# Fitting a nanobody to an acidic face of DivK

How does a binder grip a surface where leucines and a tryptophan lie among acidic side chains? Covering the hydrophobic groups is favorable, but nearby charges need either water or a polar partner. That is the problem at this largely helical site on the polar-differentiation response regulator DivK from Brucella suis.

Target sequence: MTKSVMIVEDNELNMKLFRDLIEASGYETIRTRSGLEALDLAREHHPDLILMDIQLPEVSGLEVTKWLKDDEELRHIPVIAVTAFAMKGDEERIRQGGCEAYISKPISVPRFIETIKSYLGDA

Starting nanobody: QLQLVESGGGLVQAGGSLRLSCTASGSLYYMGWFRQGPGKEREFVAVIIIRSGRTYYVDSVKGRFTISRDNAKNTLYLQMNSLKSEDTAVYYCAAREKYGGDPQYWGKGTRVTVSS

All structures and binding outcomes here are computed predictions, and none comes from an experiment. Each trial applies swaps to the parent sequence, the best design so far. Numbering runs sequentially along each chain, without an antibody scheme, and residues belong to the binder unless marked as the target's.

## The helix around target D40

What happens when I49K in the binding loop CDR2 joins Y99I and D102E in CDR3? The design scores far above the start and becomes the parent sequence. I49 merely rests against target D40, whereas K49 forms a salt bridge with it and hydrogen-bonds to the backbone of target L36. I99 still touches target E37 but loses the tyrosine's contact with target L41. E102 gives up a hydrogen bond to target S34, but also eases a close approach to the like-charged target E58. Better charge matching plausibly helps, though no single swap can claim the gain.

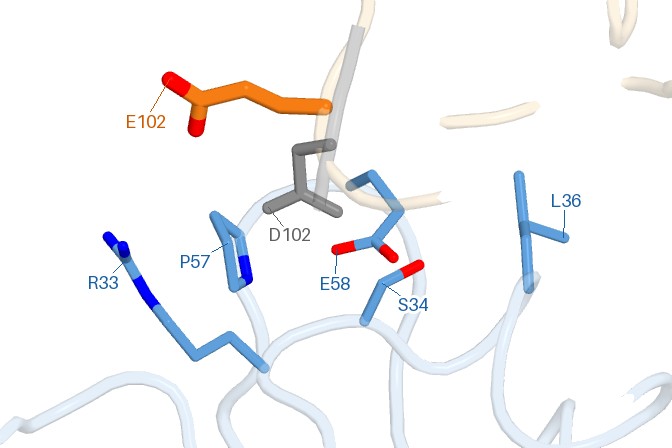
D102E is shown with the old side chain gray, the new one orange, and target R33, S34, L36, P57 and E58 blue. These views use one predicted model apiece and draw its polar contacts as dashes; the text follows the consensus of the predictions, so the two can differ.

How does R54Y in CDR2 fare? The predicted effect is strongly negative. R54 lies against target R43 despite their shared positive charge, and tyrosine keeps that contact while removing the repulsion. The contacts do not explain the loss.

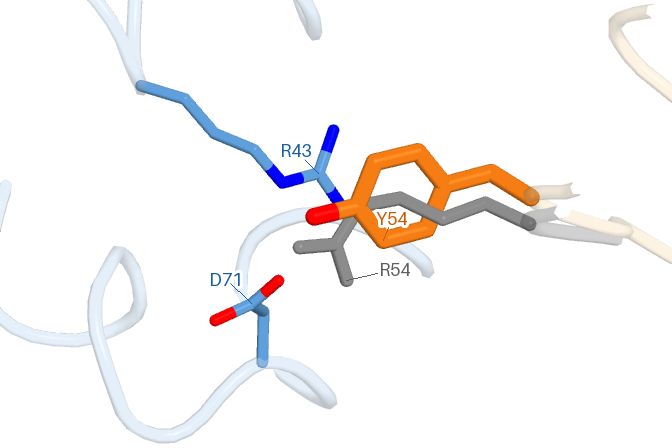
R54Y appears with target R43 and D71.

What do M31E, K49Y and E97L do together? They come out far behind in the prediction. Y49 retains the hydrogen bond to the backbone of target L36 but, being neutral, cannot form the salt bridge with target D40. That is a likely cost, although positions 31 and 97, with no lasting target contact before or after, could matter indirectly.

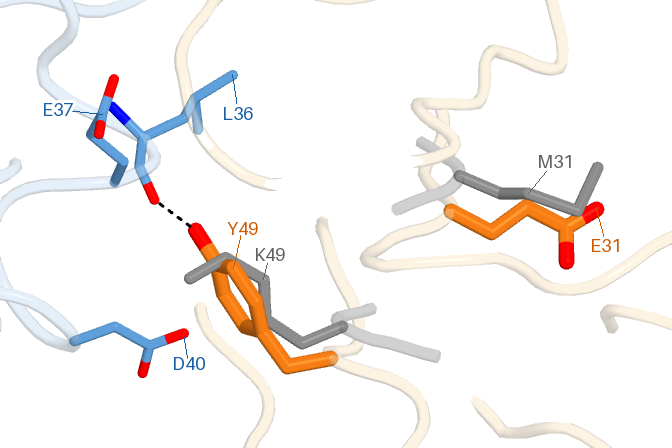
K49Y and M31E are drawn with target L36, E37 and D40.

## Positions outside the contact surface

And if M31E, just after CDR1, is paired with R51G in CDR2? This design scores far below the parent sequence. Neither original residue touches the target steadily, and the variant cannot be placed reliably, so its contacts are unknown. Glycine might loosen the loop, but that is conjecture.

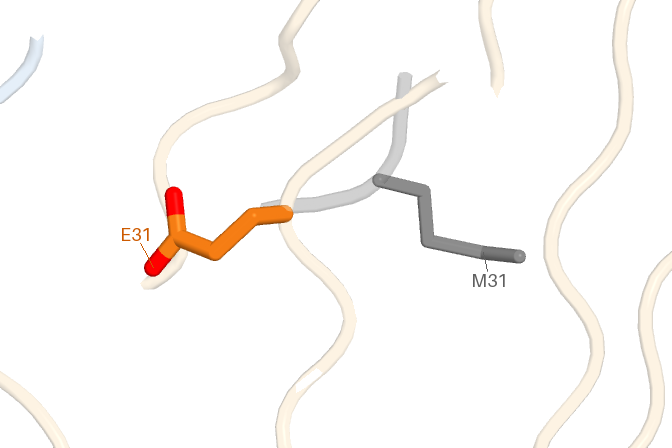
M31E is shown with no target residue near enough to draw.

What does R51K do alone? It is predicted to strengthen binding greatly, and it is carried forward. Neither arginine nor lysine holds a contact with the target here. Elsewhere, Y29, F44 and I99 gain packing against target E37, L36 and L41 respectively, while V47 and K49 lose packing against target L36. The benefit therefore seems indirect, perhaps through a small change in how the binder sits.

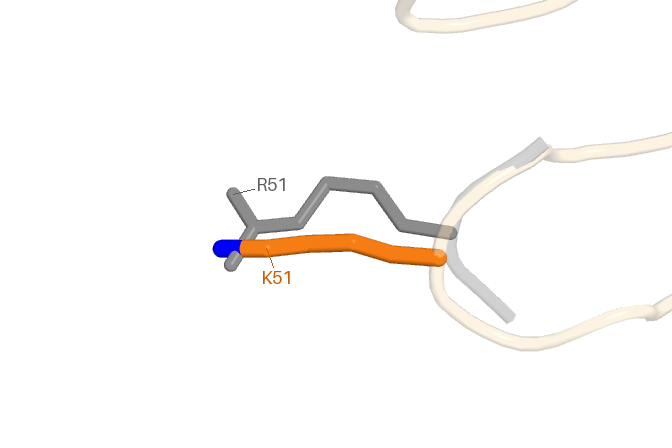
R51K is shown, with the target too distant to appear.

## Around target L36, E58 and W67

Does the CDR3 pair K98N and G101Q help or hurt? It is predicted to be very damaging. Position 98 has no stable contact in either form. G101 bonds through its backbone to target S34 and E37, whereas Q101 hydrogen-bonds to target S34 and the backbone of target G35, P57 and V59. Meanwhile Y29 loses packing against target E37 and D40, and F34 against target E58. Making room for a side chain may cost more than the new bonds return.

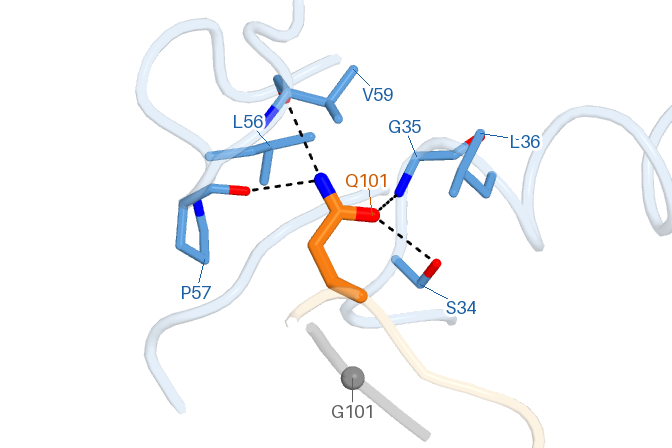
G101Q is shown among target S34, G35, L36, P57 and V59, with the old binder overlaid on the new pose.

What follows from V47L in the framework and R96N at the base of CDR3? The result comes out far behind in the prediction. V47 only grazes target L36, while the larger leucine presses against target L36 and W67. N96 removes a positive charge near target R33. Both sound attractive, yet the binder shifts, and Y29 and F34 again lose their packing. Leucine may act as a wedge, though the swaps are not tested separately.

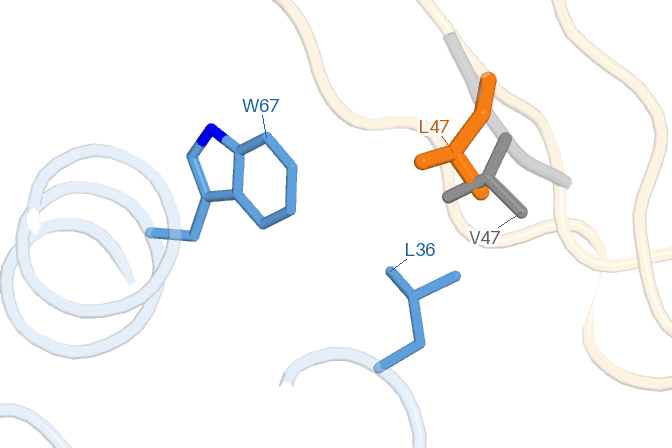
V47L appears beside target L36 and W67.

Where do K49H and P103V leave the design? It scores below the parent sequence. Histidine, mostly uncharged at neutral pH, replaces the salt bridge to target D40 with a hydrogen bond. Valine loses the proline's contact with target E58, and nearby G101 loses its backbone bonds. Weaker charge pairing or an altered loop could be responsible.

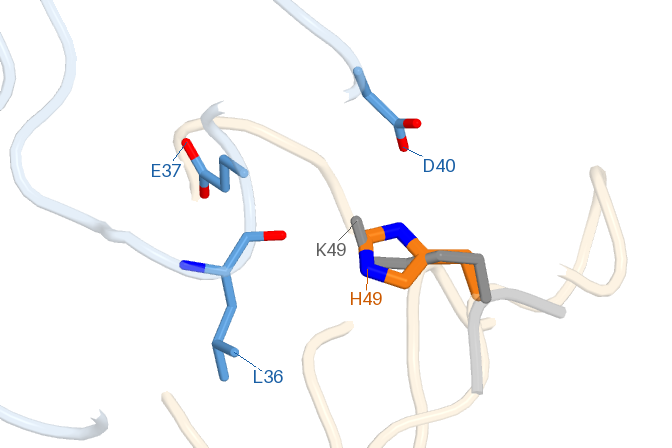
K49H is drawn with target L36, E37 and D40.

What about Y56M, just beyond CDR2, with E102Q? The pair is predicted to weaken binding. Y56 lies against target L39 and W67 and hydrogen-bonds to target R43, but methionine keeps only the tryptophan contact. E102 has a salt bridge to target R33 in this parent sequence, which glutamine trades for a hydrogen bond to that residue's backbone. Either loss may contribute.

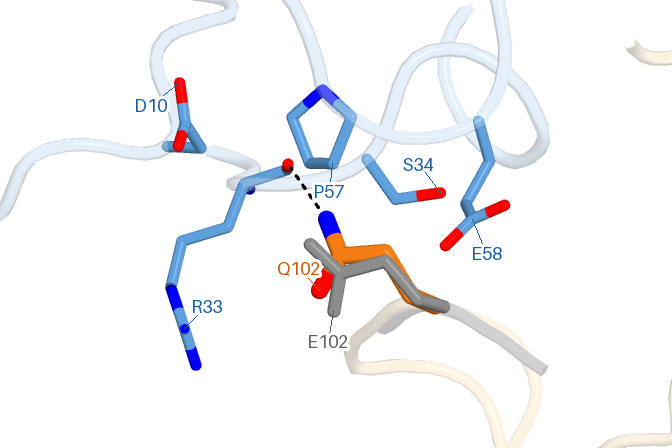
E102Q is shown near target R33, S34, P57 and E58.

Suppose K49I and E102D restore two starting residues, alongside K51S: what then? The predicted effect is large and negative. The salt bridges to target D40 and R33 vanish, and the shorter D102 again brings its charge near target E58. S51, like K51, has no steady contact. This fits the charge-matching interpretation, but position 51 can matter without touching the target.

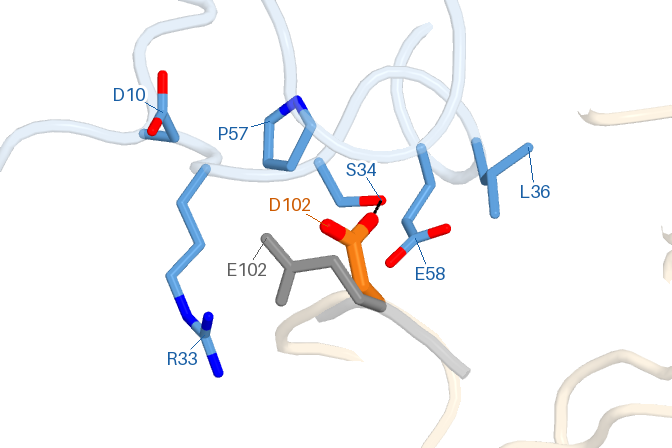
E102D appears with target R33, S34, L36, P57 and E58.

## Along the helix from target E37 to R43

How is I99N received? It scores slightly below the parent sequence. Isoleucine packs against target E37 and L41, while asparagine offers a hydrogen bond to target E37 instead. Y29 and F34 lose packing too. The polar contact apparently falls just short of compensating.

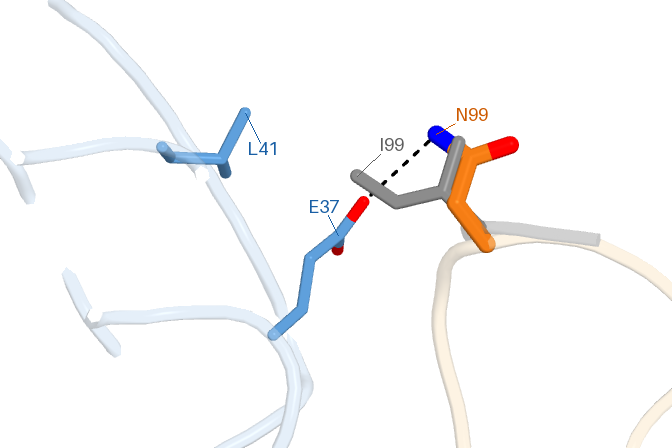
I99N is drawn beside target E37 and L41.

What does the charge reversal R54E bring? It is predicted to be damaging. Repulsion from target R43 becomes a salt bridge, but E54 now lies near the negative target D40 and D71, and Y56 loses its hydrogen bond to target R43. A charge that suits one neighbor may still suit its wider surroundings poorly.

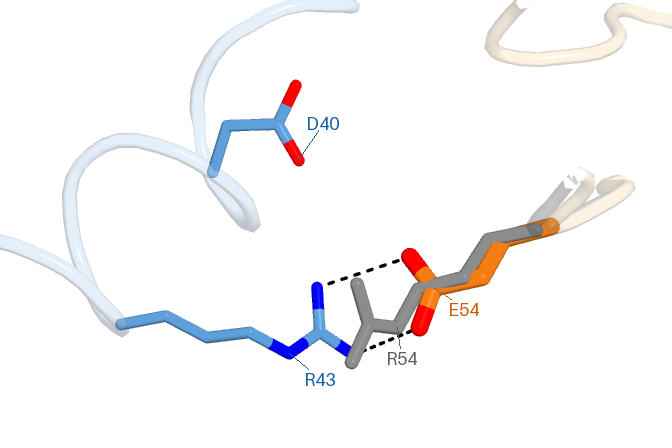
R54E is shown with target D40 and R43.

What comes of combining M31E with R96K? The pair comes out slightly ahead in the prediction, and both swaps enter the parent sequence. R96 sits near the like-charged target R33, whereas K96 forms a salt bridge with target E37. Q104 gains a hydrogen bond to target E58, but G101 loses its backbone bonds and E102 its salt bridge, which may limit the gain. E31 has no steady contact, and its own contribution remains unresolved.

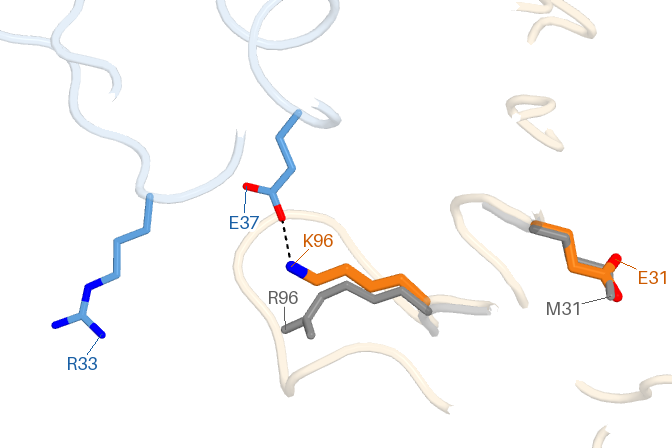
R96K and M31E appear with target R33 and E37.

## CDR3 between helix and loop

Do E97L and Q104I change the outlook? They are predicted to be tolerated, scoring about level with the parent sequence, which stays as it is. Position 97 still has no lasting contact. I104 replaces the hydrogen bond to target E58 with packing, while Y30 gains a hydrogen bond to that glutamate, possibly an even trade.

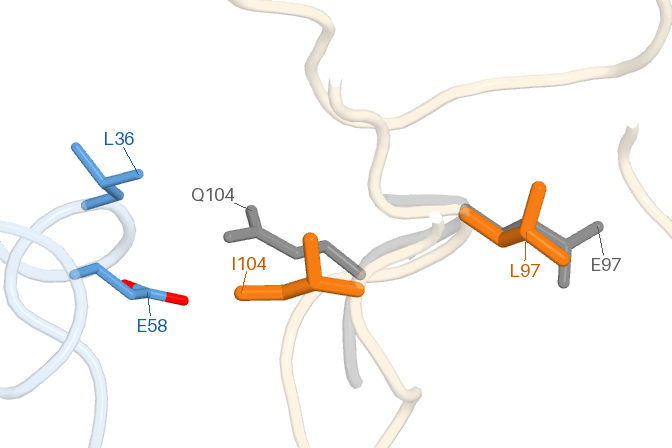
Q104I and E97L are drawn with target L36 and E58.

What if I99Y restores the starting tyrosine? The predicted effect is negative. Both side chains pack against target E37 and L41, so those contacts do not explain the difference. Elsewhere some contacts form, but V58 leaves target E63 and Q104 loses its bond to target E58. The bulkier ring may seat the binder less well.

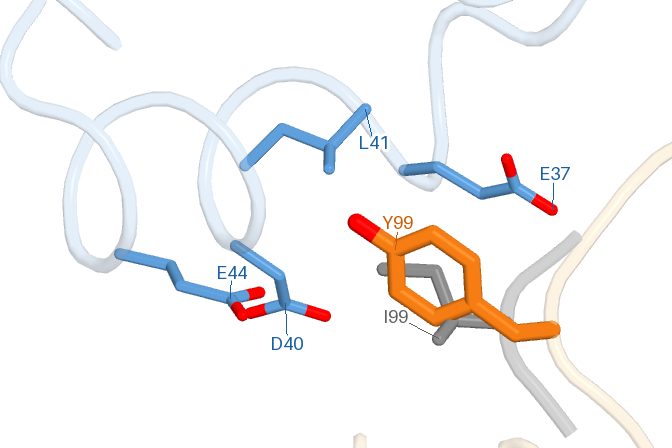
I99Y is shown with target E37, D40, L41 and E44.

## The interface as a whole

The best design carries M31E, I49K, R51K, R96K, Y99I and D102E. It scores far above the start, and its interface is modelled with confidence.

Its sequence: QLQLVESGGGLVQAGGSLRLSCTASGSLYYEGWFRQGPGKEREFVAVIKIKSGRTYYVDSVKGRFTISRDNAKNTLYLQMNSLKSEDTAVYYCAAKEKIGGEPQYWGKGTRVTVSS

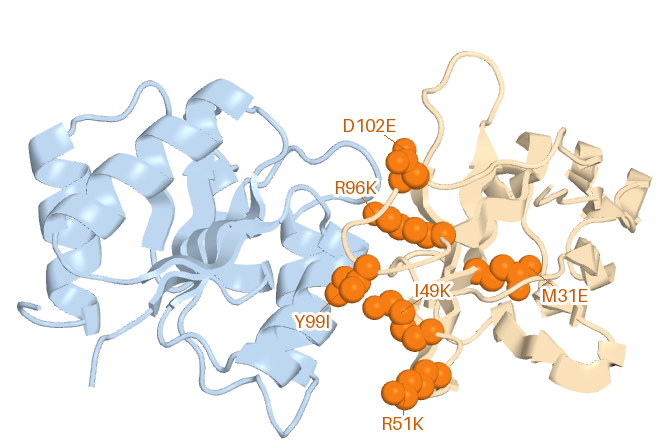
The final complex shows the target pale blue and the binder pale orange, with side chains that differ from the start as orange spheres.

The predictions favor aromatic cover for the hydrophobic patch: Y30 and F44 on target L36, and F44 and Y56 on target W67. Around it they favor matched charges, with K49 facing target D40 and, more tentatively, K96 facing target E37. D59 and K62 pair with target K66 and D70, although neither is varied. Single swaps support isoleucine over asparagine or tyrosine at 99, lysine over arginine at 51, and arginine over tyrosine or glutamate at 54.

The predictions disfavor combinations that replace K49, enlarge V47 or G101, or remove the rings of Y56 or P103. They also caution against adding a local contact at the expense of the packing that Y29 and F34 supply.